# An antibody Fv against a DUF4140 domain-containing protein

The target, a DUF4140 domain-containing protein from Actinomycetes: MNARRHRPALGIVELAVDPSDVDRETYPVRMRLTRPLTPYEVDGLAVSEPGLRSEGDAIVLPHARLDDVAREVDQWTARLERVQARAHELEGETWMADERRLAEQGRHGSHLRSQQVDDRGLH

The starting antibody Fv: VH: QVQLQESGPGLVKPSETLSLTCTVSGFSLSDGLWHWVRQAPGKGLEWLGVIFSSGKTYYNTPFTSRLTISVDTSKNQFSLKLSSVTAADTAVYYCAREYRDGIVHWGQGTLVTVSS VL: EIVLTQSPDFQSVTPKEKVTITCRASQSVFTNLHWYQQKPDQSPKLLIKHASTLVSGIPSRFSGSGSGTDFTLTINSLEAEDAATYYCQQESENPFTFGQGTKLEIK

Structure prediction before any mutation:
């Protein structure tokens, strides 16, 4: 399990809107994160919050209001932490499946694979 | 295999603190989200709160002033303290693990009776 | 907080019949709704996650549907062992909440 490290906690560091949009009833609200999402986190977010888009180190609520999102920052933080926890679990399952696959290939005698593999992955 | 086991006193006097521990075996507390849920006799399930491996907690609104959930990673345990109990806190208390989506693993529950 | 209202509270049912239990949320939970089964003197058991995903090991006679505010748990051919109380639960936001429960008994 040492090769599968916990990533820094996801959090929200900034909320941003396009000033030209604020006269509309709803508009995109951008939530800049403490770090970019991993592919597993992007996938998990799409399942949990299907209206969100991932854009680099941010996520976008396309039909929201800044005041509403600001009032709900703690709820959004909790949702992101849950997405991170689920992604971490899926990453661990993928890691274990890859290790089993490499071990099975090693049992069938691939010398190059045994030299490349250690308990921490790509070596 | 996951095993969750609640432990603690089954009888607590009014105004005192109810204290329970959940011992987790089969994997690390870093792998999941850790819940307490209770059920008063003959009643439905009531969510109390959750603790993340980071130590971050979220509590159900009526309990925010009385409830503390904490972890002891060295013993692979997490705990519940509920202060100032009354007869209304008599219930079966479950510790439980959220894994991926939903609360997948449940302890067998422990009845705590609040009585003089 | 999100209130989940189940219907019916209680139902007496005949084996082999189709049973439908509903759960209505006070605001959209999207598909972040799960179903649990609790038999007498036992811990809850997760049946359906994310509205419609059957948990591994749960019999295929159980199914779930819905999104937003209206959700349904269906047992397509009831068996005697399905006598239990069923709960919906949302994880769209904190605090997590459960429905009040639906008790199924066998006639």
């Amino acid at each position: 399990m040492n090769a599968r490290r916990h990533r820094p906690a996801l959090g929200i560091v900034e909320l941003a809107v396009d000033p030209s949009d604020v006269d509309r009833e709803t508009y995109p609200v951008r939530m800049r994160l403490t770090r970019p999402l991993t592919p597993y986190e992007v996938d998990g977010l799409a399942v949990s919050e299907p209206g969100l888009r991932s854009e680099g180190d941010a996520i976008v609520l396309p039909h929201a209001r800044l005041d509403d999102v600001a009032r709900e920052v703690d709820q959004w933080t909790a949702r992101l932490e849950r997405v991170q926890a689920r992604a971490h679990e899926l990453e661990g399952e993928t890691w274990m499946a890859d290790e089993r696959r490499l071990a099975e290939q090693g049992r069938h005698g691939s010398h190059l694979r045994s030299q490349q593999v250690d308990d921490r992955g790509l070596h | 295999q996951v095993q969750l086991q609640e432990s603690g006193p089954g009888l607590v006097k009014p105004s005192e603190t109810l204290s329970l521990t959940c011992t987790v075996s089969g994997f690390s507390l870093s792998d999941g989200l850790w819940h307490w849920v209770r059920q008063a006799p003959g009643k439905g399930l009531e969510w109390l709160g959750v603790i993340f491996s980071s130590g971050k907690t979220y509590y159900n609104t009526p309990f925010t002033s009385r409830l503390t959930i904490s972890v002891d990673t060295s013993k692979n345990q997490f705990s519940l303290k509920l202060s100032s109990v009354t007869a209304a806190d008599t219930a079966v208390y479950y510790c439980a693990r959220e894994y991926r989506d939903g609360i997948v693993h449940w302890g067998q529950g422990t009845l705590v009776t609040v009585s003089s | 907080e999100i209130v989940l209202t189940q219907s019916p509270d209680f139902q007496s049912v005949t084996p082999k019949e189709k049973v439908t239990i509903t759960c209505r949320a006070s605001q959209s939970v999207f598909t972040n709704l799960h179903w649990y089964q609790q038999k007498p003197d036992q811990s809850p058991k997760l049946l359906i996650k994310h509205a419609s995903t059957l948990v591994s090991g749960i019999p295929s006679r159980f199914s779930g549907s819905g999104s937003g505010t209206d959700f349904t748990l269906t047992i397509n051919s009831l068996e005697a062992e399905d006598a239990a109380t069923y709960y919906c639960q949302q994880e769209s936001e904190n605090p997590f909440t459960f429905g009040q429960g639906t008790k199924l008994e066998i006639k």

The site is mostly helical. Along its main stretch, from Gln75 to Glu93, the basic Arg79, Arg82 and Arg86 lie among the acidic Glu81, Glu89 and Glu93 and the nonpolar Ala78, Ala85 and Leu90. Val47, Ser48 and an N-terminal loop bearing Ala3, Arg4 and His6 also contribute.

Antibody residues carry H: for the heavy chain or L: for the light, and target residues have no prefix. Numbering is sequential along each chain. All structures and binding outcomes here are computed from modelled interfaces, not measured. Each step is compared with the working design, the best variant up to that point.

## The CDR3 loops and the Glu81 edge

Step 1 is H:Y99R + L:S92N. In CDR-H3, H:Tyr99 rests against Glu89 and hydrogen-bonds to Glu93, while in CDR-L3 the backbone of L:Ser92 bonds to Arg79. The short version for this pair: likely much worse binding. No reliable bound arrangement emerges, so contacts cannot explain the loss or divide it between the mutations.

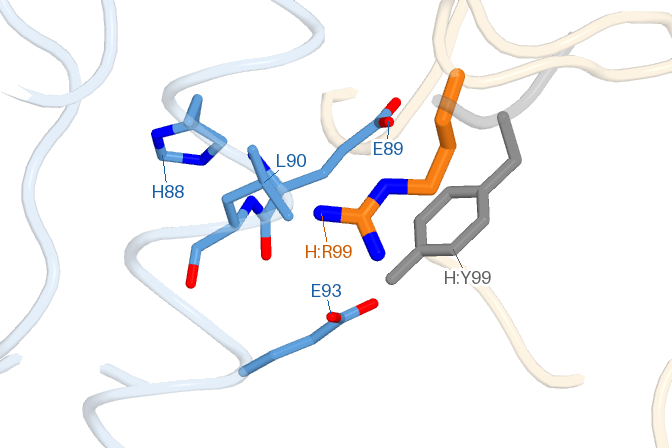
H:Y99R overlaid on the working design's pose near Glu89 and Glu93, with the old side chain gray, the new one orange and target residues blue. These views use one predicted model apiece and draw its polar contacts as dashes; only those that persist from model to model count as bonds in the text.

Step 2, H:K56F, replaces a CDR-H2 lysine that only grazes Glu81. The predicted call: far worse. The antibody has no well-defined placement on the target. A plausible reason is that lysine offers useful charge complementarity even with little direct contact, whereas phenylalanine puts a bulky nonpolar ring beside a carboxylate.

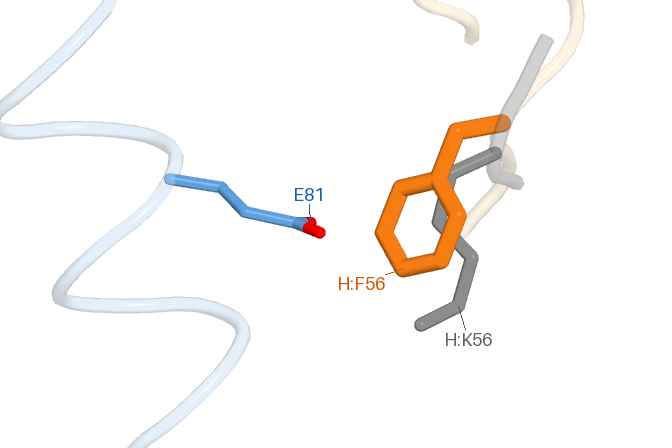
H:K56F overlaid on the working design's pose beside Glu81.

Step 3 is H:Y99R + L:N94Q, changing the tyrosine over Glu89 and Glu93 and a CDR-L3 asparagine whose backbone bonds to Gln75. Our calculations indicate that the pair strongly disfavors complex formation. The new contacts are uncertain. H:Y99R is shared with step 1, which casts suspicion on losing the aromatic ring, but neither step isolates it.

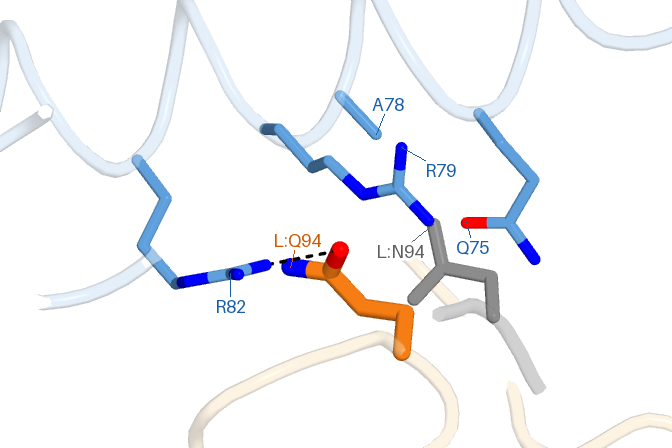
L:N94Q with Gln75, Ala78, Arg79 and Arg82.

Step 4, H:R100D, reverses a charge in CDR-H3. H:Arg100 lies against Glu89, Leu90 and Glu93, forms a salt bridge with Glu93, and bonds through its backbone to Arg86 and Glu89. What H:R100D produces is tighter predicted binding, and it enters the working design.

H:Asp100 pairs with Arg86 while keeping the Leu90 contact and the backbone bond to Glu89. Elsewhere, H:Asp101 gains a salt bridge to Arg82, the H:Gly32 backbone bonds to Glu89, and L:His50 meets Val47. H:Glu98 and L:Glu91 give up their bridges to Arg86, so the benefit probably reflects a rearranged network more than any single bond.

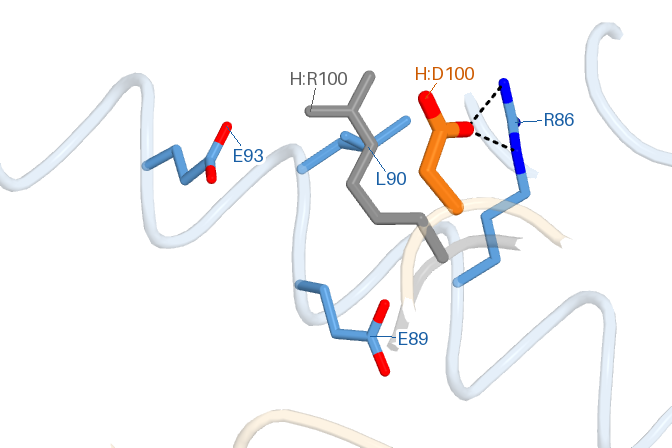
H:R100D among Arg86, Glu89, Leu90 and Glu93.

## Aromatic residues along the main helix

Step 5 is H:Y58M + H:D100E. In CDR-H2, H:Tyr58 covers Ala78 and hydrogen-bonds to Glu81, while H:Asp100 pairs with Arg86. In short, binding is likely much worse. The model settles on no dependable complex. Methionine lacks tyrosine's ring and hydroxyl, and glutamate holds its charge farther out than aspartate; either could be responsible.

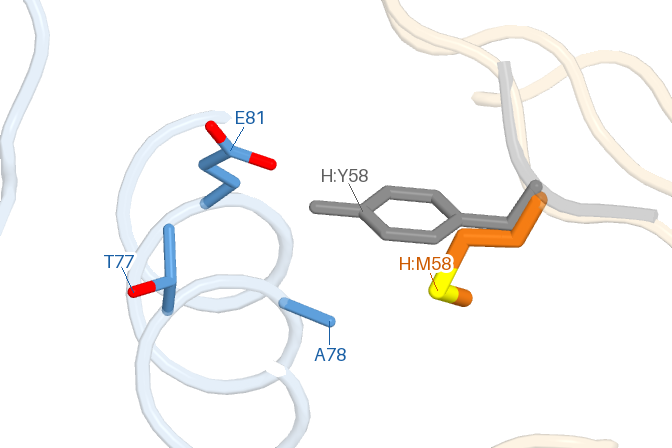
H:Y58M superimposed on the working design's pose near Thr77, Ala78 and Glu81.

Step 6 is H:G32P + H:Y99D + L:F96W. The H:Gly32 backbone in CDR-H1 bonds to Glu89, H:Tyr99 lies over Glu89 and Glu93, and L:Phe96 in CDR-L3 leans on Arg82. The computed call: far worse. With the bound geometry unresolved, only chemistry offers clues. Proline restricts the backbone and removes its amide hydrogen, and H:Asp99 would face acidic neighbors, but no mutation can be singled out.

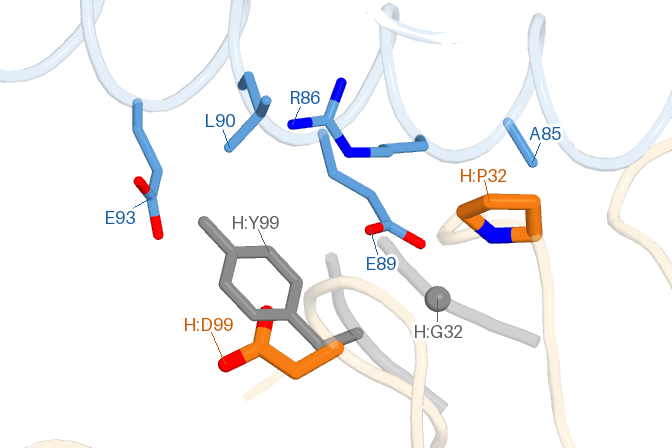
H:Y99D and H:G32P superimposed on the working design's pose near Arg86, Glu89 and Glu93.

Step 7 is H:F52P + H:Y58K + L:N32G. In CDR-H2, H:Phe52 spans Glu81, Arg82 and Ala85, and H:Tyr58 meets Ala78 and Glu81. In CDR-L1, L:Asn32 touches Ser48 and bonds to its backbone. Our calculations indicate that the combination strongly disfavors complex formation. It yields no trustworthy structure, perhaps because it strips aromatic packing and hydrogen-bonding groups at once.

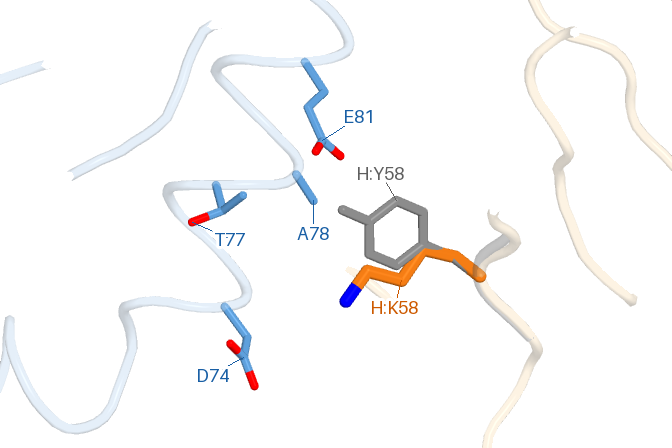
H:Y58K placed on the working design's pose near Asp74, Ala78 and Glu81.

## Facing Arg79, Arg82 and Arg86

Step 8, L:E93N, alters a CDR-L3 glutamate that touches Gln75 and forms a salt bridge with Arg79, but also sits near the like-charged Glu72. What it produces is essentially unaltered predicted binding, so the working design stays as it is. L:Asn93 keeps the Gln75 contact and hydrogen-bonds to Arg79, while L:Phe30 leaves Pro50. Relief from repulsion may offset the lost salt bridge.

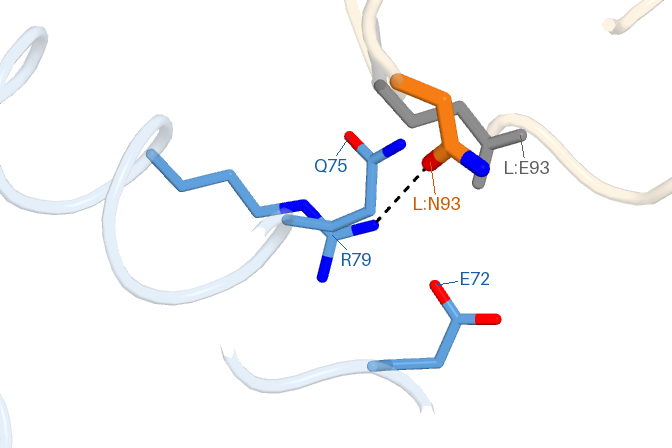
L:E93N with Glu72, Gln75 and Arg79.

Step 9 is H:D100R + H:D101A + L:E93N. The outgoing acids all pair with arginines: H:Asp100 with Arg86, H:Asp101 with Arg82 and Arg86, and L:Glu93 with Arg79. The short version: likely better binding. All three mutations are carried forward.

The restored H:Arg100 regains its bridge to Glu93, H:Ala101 scarcely reaches Arg86, and L:Asn93 hydrogen-bonds to Arg79. H:Glu98 recovers its bridge to Arg86, and L:Glu91 switches from Arg82 to Arg86. Acids may have been crowding around the same arginines. Since step 4 favors aspartate at H:100 and step 8 is neutral, H:D101A is a plausible contributor, though it is not tested alone.

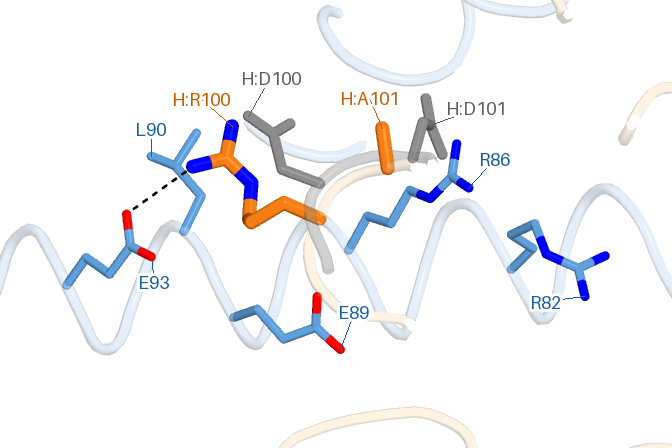
H:D100R and H:D101A with Arg82, Arg86, Glu89, Leu90 and Glu93.

Step 10 is H:A101S + L:N93W. The alanine is at the fringe of Arg86, and the asparagine touches Gln75 and bonds to Arg79. The predicted call: worse. H:Ser101 now contacts Arg86, and L:Trp93 spreads across Glu72, Gln75 and Arg79. However, the Arg79 hydrogen bond disappears, as does the H:Arg100 backbone bond to Arg86. Added packing may be poor compensation for polar bonds on so charged a surface.

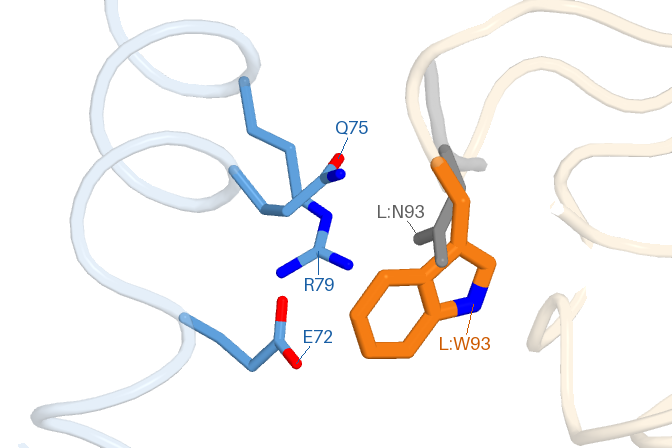
L:N93W against Glu72, Gln75 and Arg79.

Step 11 is H:L33F + H:E98R + L:F30N. H:Leu33 in CDR-H1 skims Arg82, Ala85 and Glu89, H:Glu98 in CDR-H3 bridges Arg82 and Arg86, and L:Phe30 in CDR-L1 rests on Pro50. Our calculations indicate that these mutations strongly disfavor complex formation. No clear binding mode remains. Placing arginine against the target's arginines is the obvious suspect, although the other changes may contribute.

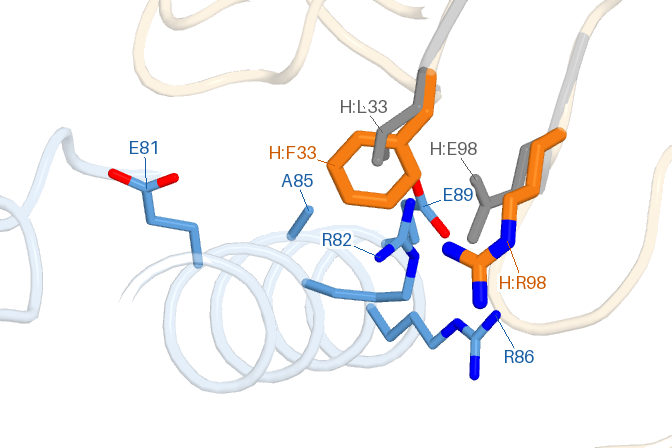
H:E98R and H:L33F overlaid on the working design's pose near Arg82, Ala85 and Arg86.

Step 12, H:A101Q, lengthens the side chain at the fringe of Arg86. What it produces is about the same predicted binding, and alanine is retained. H:Gln101 does reach Arg86, so the position appears to have room for a larger neutral residue without profiting from the contact.

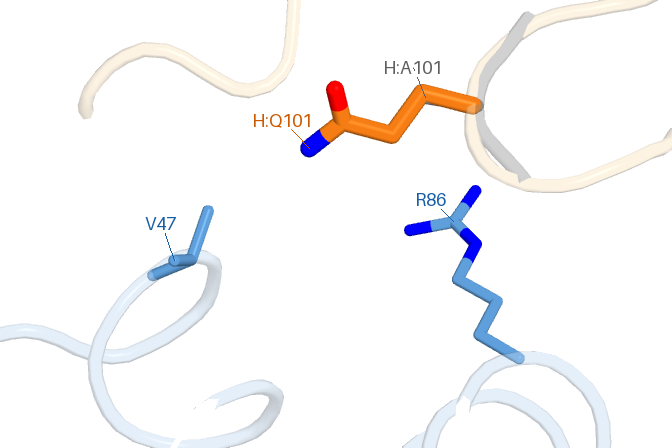
H:A101Q with Val47 and Arg86.

## CDR-H1 and the neighboring loops

Step 13 is H:D31F + L:F96W. H:Asp31 in CDR-H1 forms a salt bridge with Arg4, and L:Phe96 lies against Arg82. The short version for this pair: likely better binding. Both mutations join the working design.

H:Phe31 trades the salt bridge for packing against Ala3, His88, Glu89 and Gly92, while L:Trp96 stays on Arg82. H:Phe27, H:Leu33 and H:Phe52 gain contacts with Glu89, Arg86 and Ala85, respectively, although H:Gly32 and H:Arg100 lose their backbone bonds to Glu89. The small Ala3 and Gly92 plausibly leave room for a ring, and tryptophan offers arginine a broader aromatic face. The credit cannot be divided, but L:F96W now seems unlikely to explain step 6 by itself.

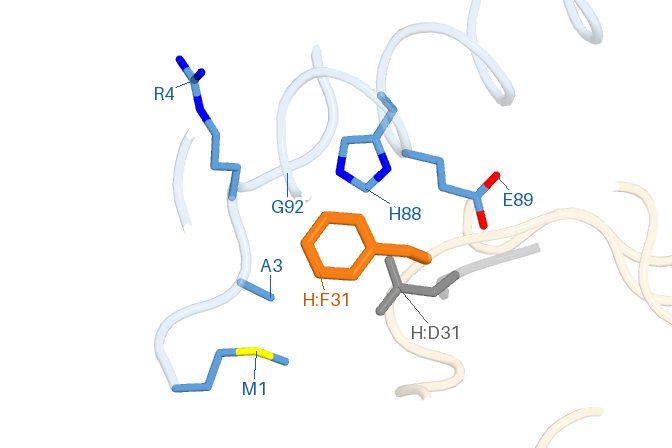
H:D31F among Ala3, Arg4, His88, Glu89 and Gly92.

Step 14 is H:L33I + L:S92G. H:Leu33 sits against Ala85 and Arg86, and the L:Ser92 backbone bonds to Arg79. The computed call: worse. L:Gly92 preserves that bond, but H:Ile33 reaches only Ala85, and H:Ser53 loses a backbone bond to His6. Isoleucine's branching near the backbone may fit less well, or glycine may loosen CDR-L3.

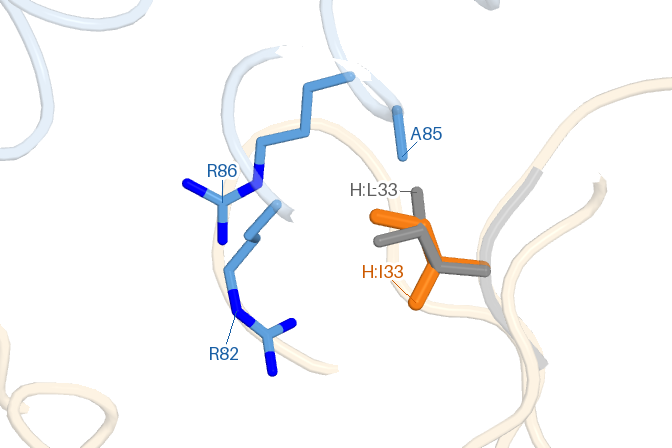
H:L33I with Arg82, Ala85 and Arg86.

## CDR-H2 and the base of CDR-H3

Step 15 is H:F52Y + H:E98W. H:Phe52 covers Glu81, Arg82 and Ala85, while H:Glu98 pairs with Arg82 and Arg86. Our calculations indicate that the pair strongly disfavors complex formation. The model is too uncertain to show new contacts. Tryptophan cannot replace the salt bridges, and the added tyrosine hydroxyl may also be hard to accommodate.

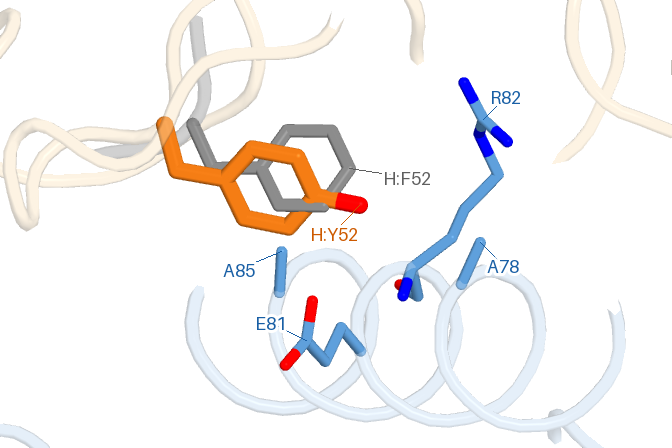
H:F52Y superimposed on the working design's pose near Glu81, Arg82 and Ala85.

Step 16 is H:S28T + H:E98R. H:Ser28 in CDR-H1 makes no consistent contact with the target, whereas H:Glu98 engages Arg82 and Arg86. What the pair produces is far weaker predicted binding. No convincing complex forms in the model. Steps 11, 15 and 16 all remove H:Glu98 and all fare very poorly, which suggests that its charge matters, although each includes other mutations.

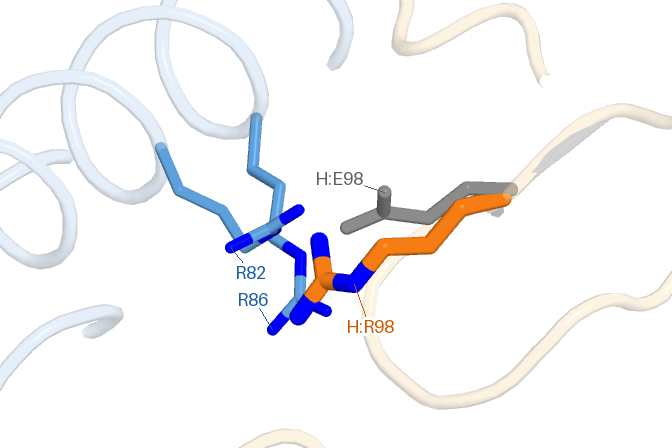
H:E98R placed on the working design's pose beside Arg82 and Arg86.

Step 17 is H:S54G + H:K56D + H:R97P. In CDR-H2, H:Ser54 touches His6 and H:Lys56 touches Glu81; in CDR-H3, H:Arg97 forms a salt bridge with Glu89. In short, binding is likely much worse. The antibody's position is again uncertain. An aspartate facing Glu81 would be repelled, consistent with the reading of step 2, but proline also removes a salt bridge and could distort CDR-H3.

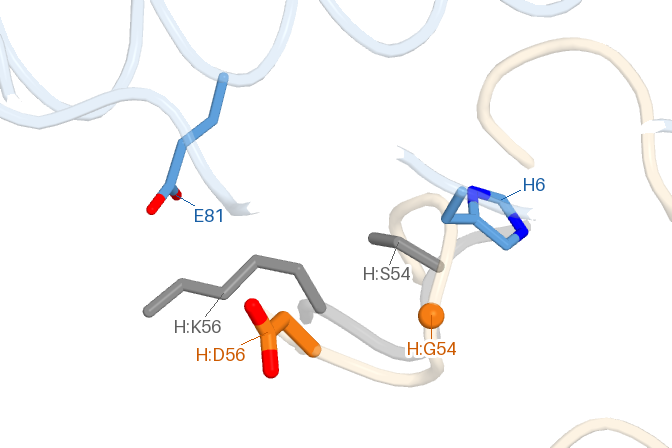
H:K56D and H:S54G overlaid on the working design's pose near His6 and Glu81.

## The whole interface

The best design in the series is that of step 13: VH: QVQLQESGPGLVKPSETLSLTCTVSGFSLSFGLWHWVRQAPGKGLEWLGVIFSSGKTYYNTPFTSRLTISVDTSKNQFSLKLSSVTAADTAVYYCAREYRAGIVHWGQGTLVTVSS VL: EIVLTQSPDFQSVTPKEKVTITCRASQSVFTNLHWYQQKPDQSPKLLIKHASTLVSGIPSRFSGSGSGTDFTLTINSLEAEDAATYYCQQESNNPWTFGQGTKLEIK

It differs from the start by H:D31F + H:D101A + L:E93N + L:F96W, with H:100 back at its original arginine. It is predicted to bind far better than the start, through a confidently modelled interface.

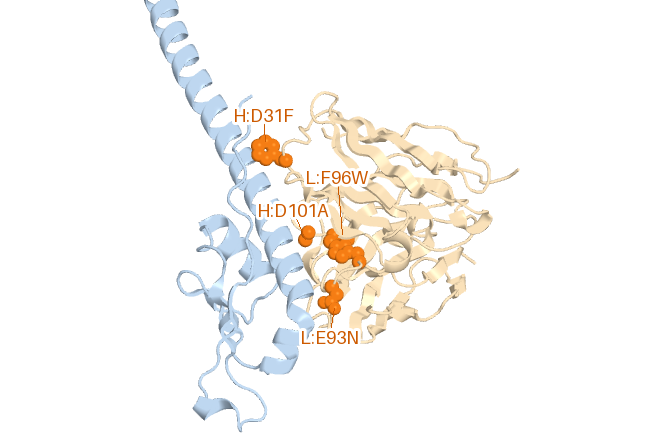
The final complex, with the target pale blue, the antibody pale orange and side chains that differ from the start as orange spheres.

The predictions favor a binder that matches the helix's charges selectively. H:Glu98 meets Arg82 and Arg86 with help from L:Glu91 at Arg86, while the basic H:Lys56 and H:Arg97 face Glu81 and Glu89. Further acids appear unnecessary: alanine or glutamine serves at H:101, and asparagine suffices at L:93. The preferred charge at H:100 may depend on its neighbors.

Around these charges, the predictions favor aromatic side chains at H:31, H:52, H:58, H:99 and L:96, with the tyrosines at H:58 and H:99 also bonding to glutamates. Leucine at H:33 covers Ala85 and Arg86, the CDR-L3 backbone holds Gln75 and Arg79, and L:Asn32 bonds to Ser48.

The clearest substitution to avoid is phenylalanine at H:56. On the less direct evidence of combined mutations, the predictions also disfavor losing the acid at H:98, putting a charge at H:99, replacing the aromatics of CDR-H2, placing tryptophan at L:93 and introducing proline into the contacting loops.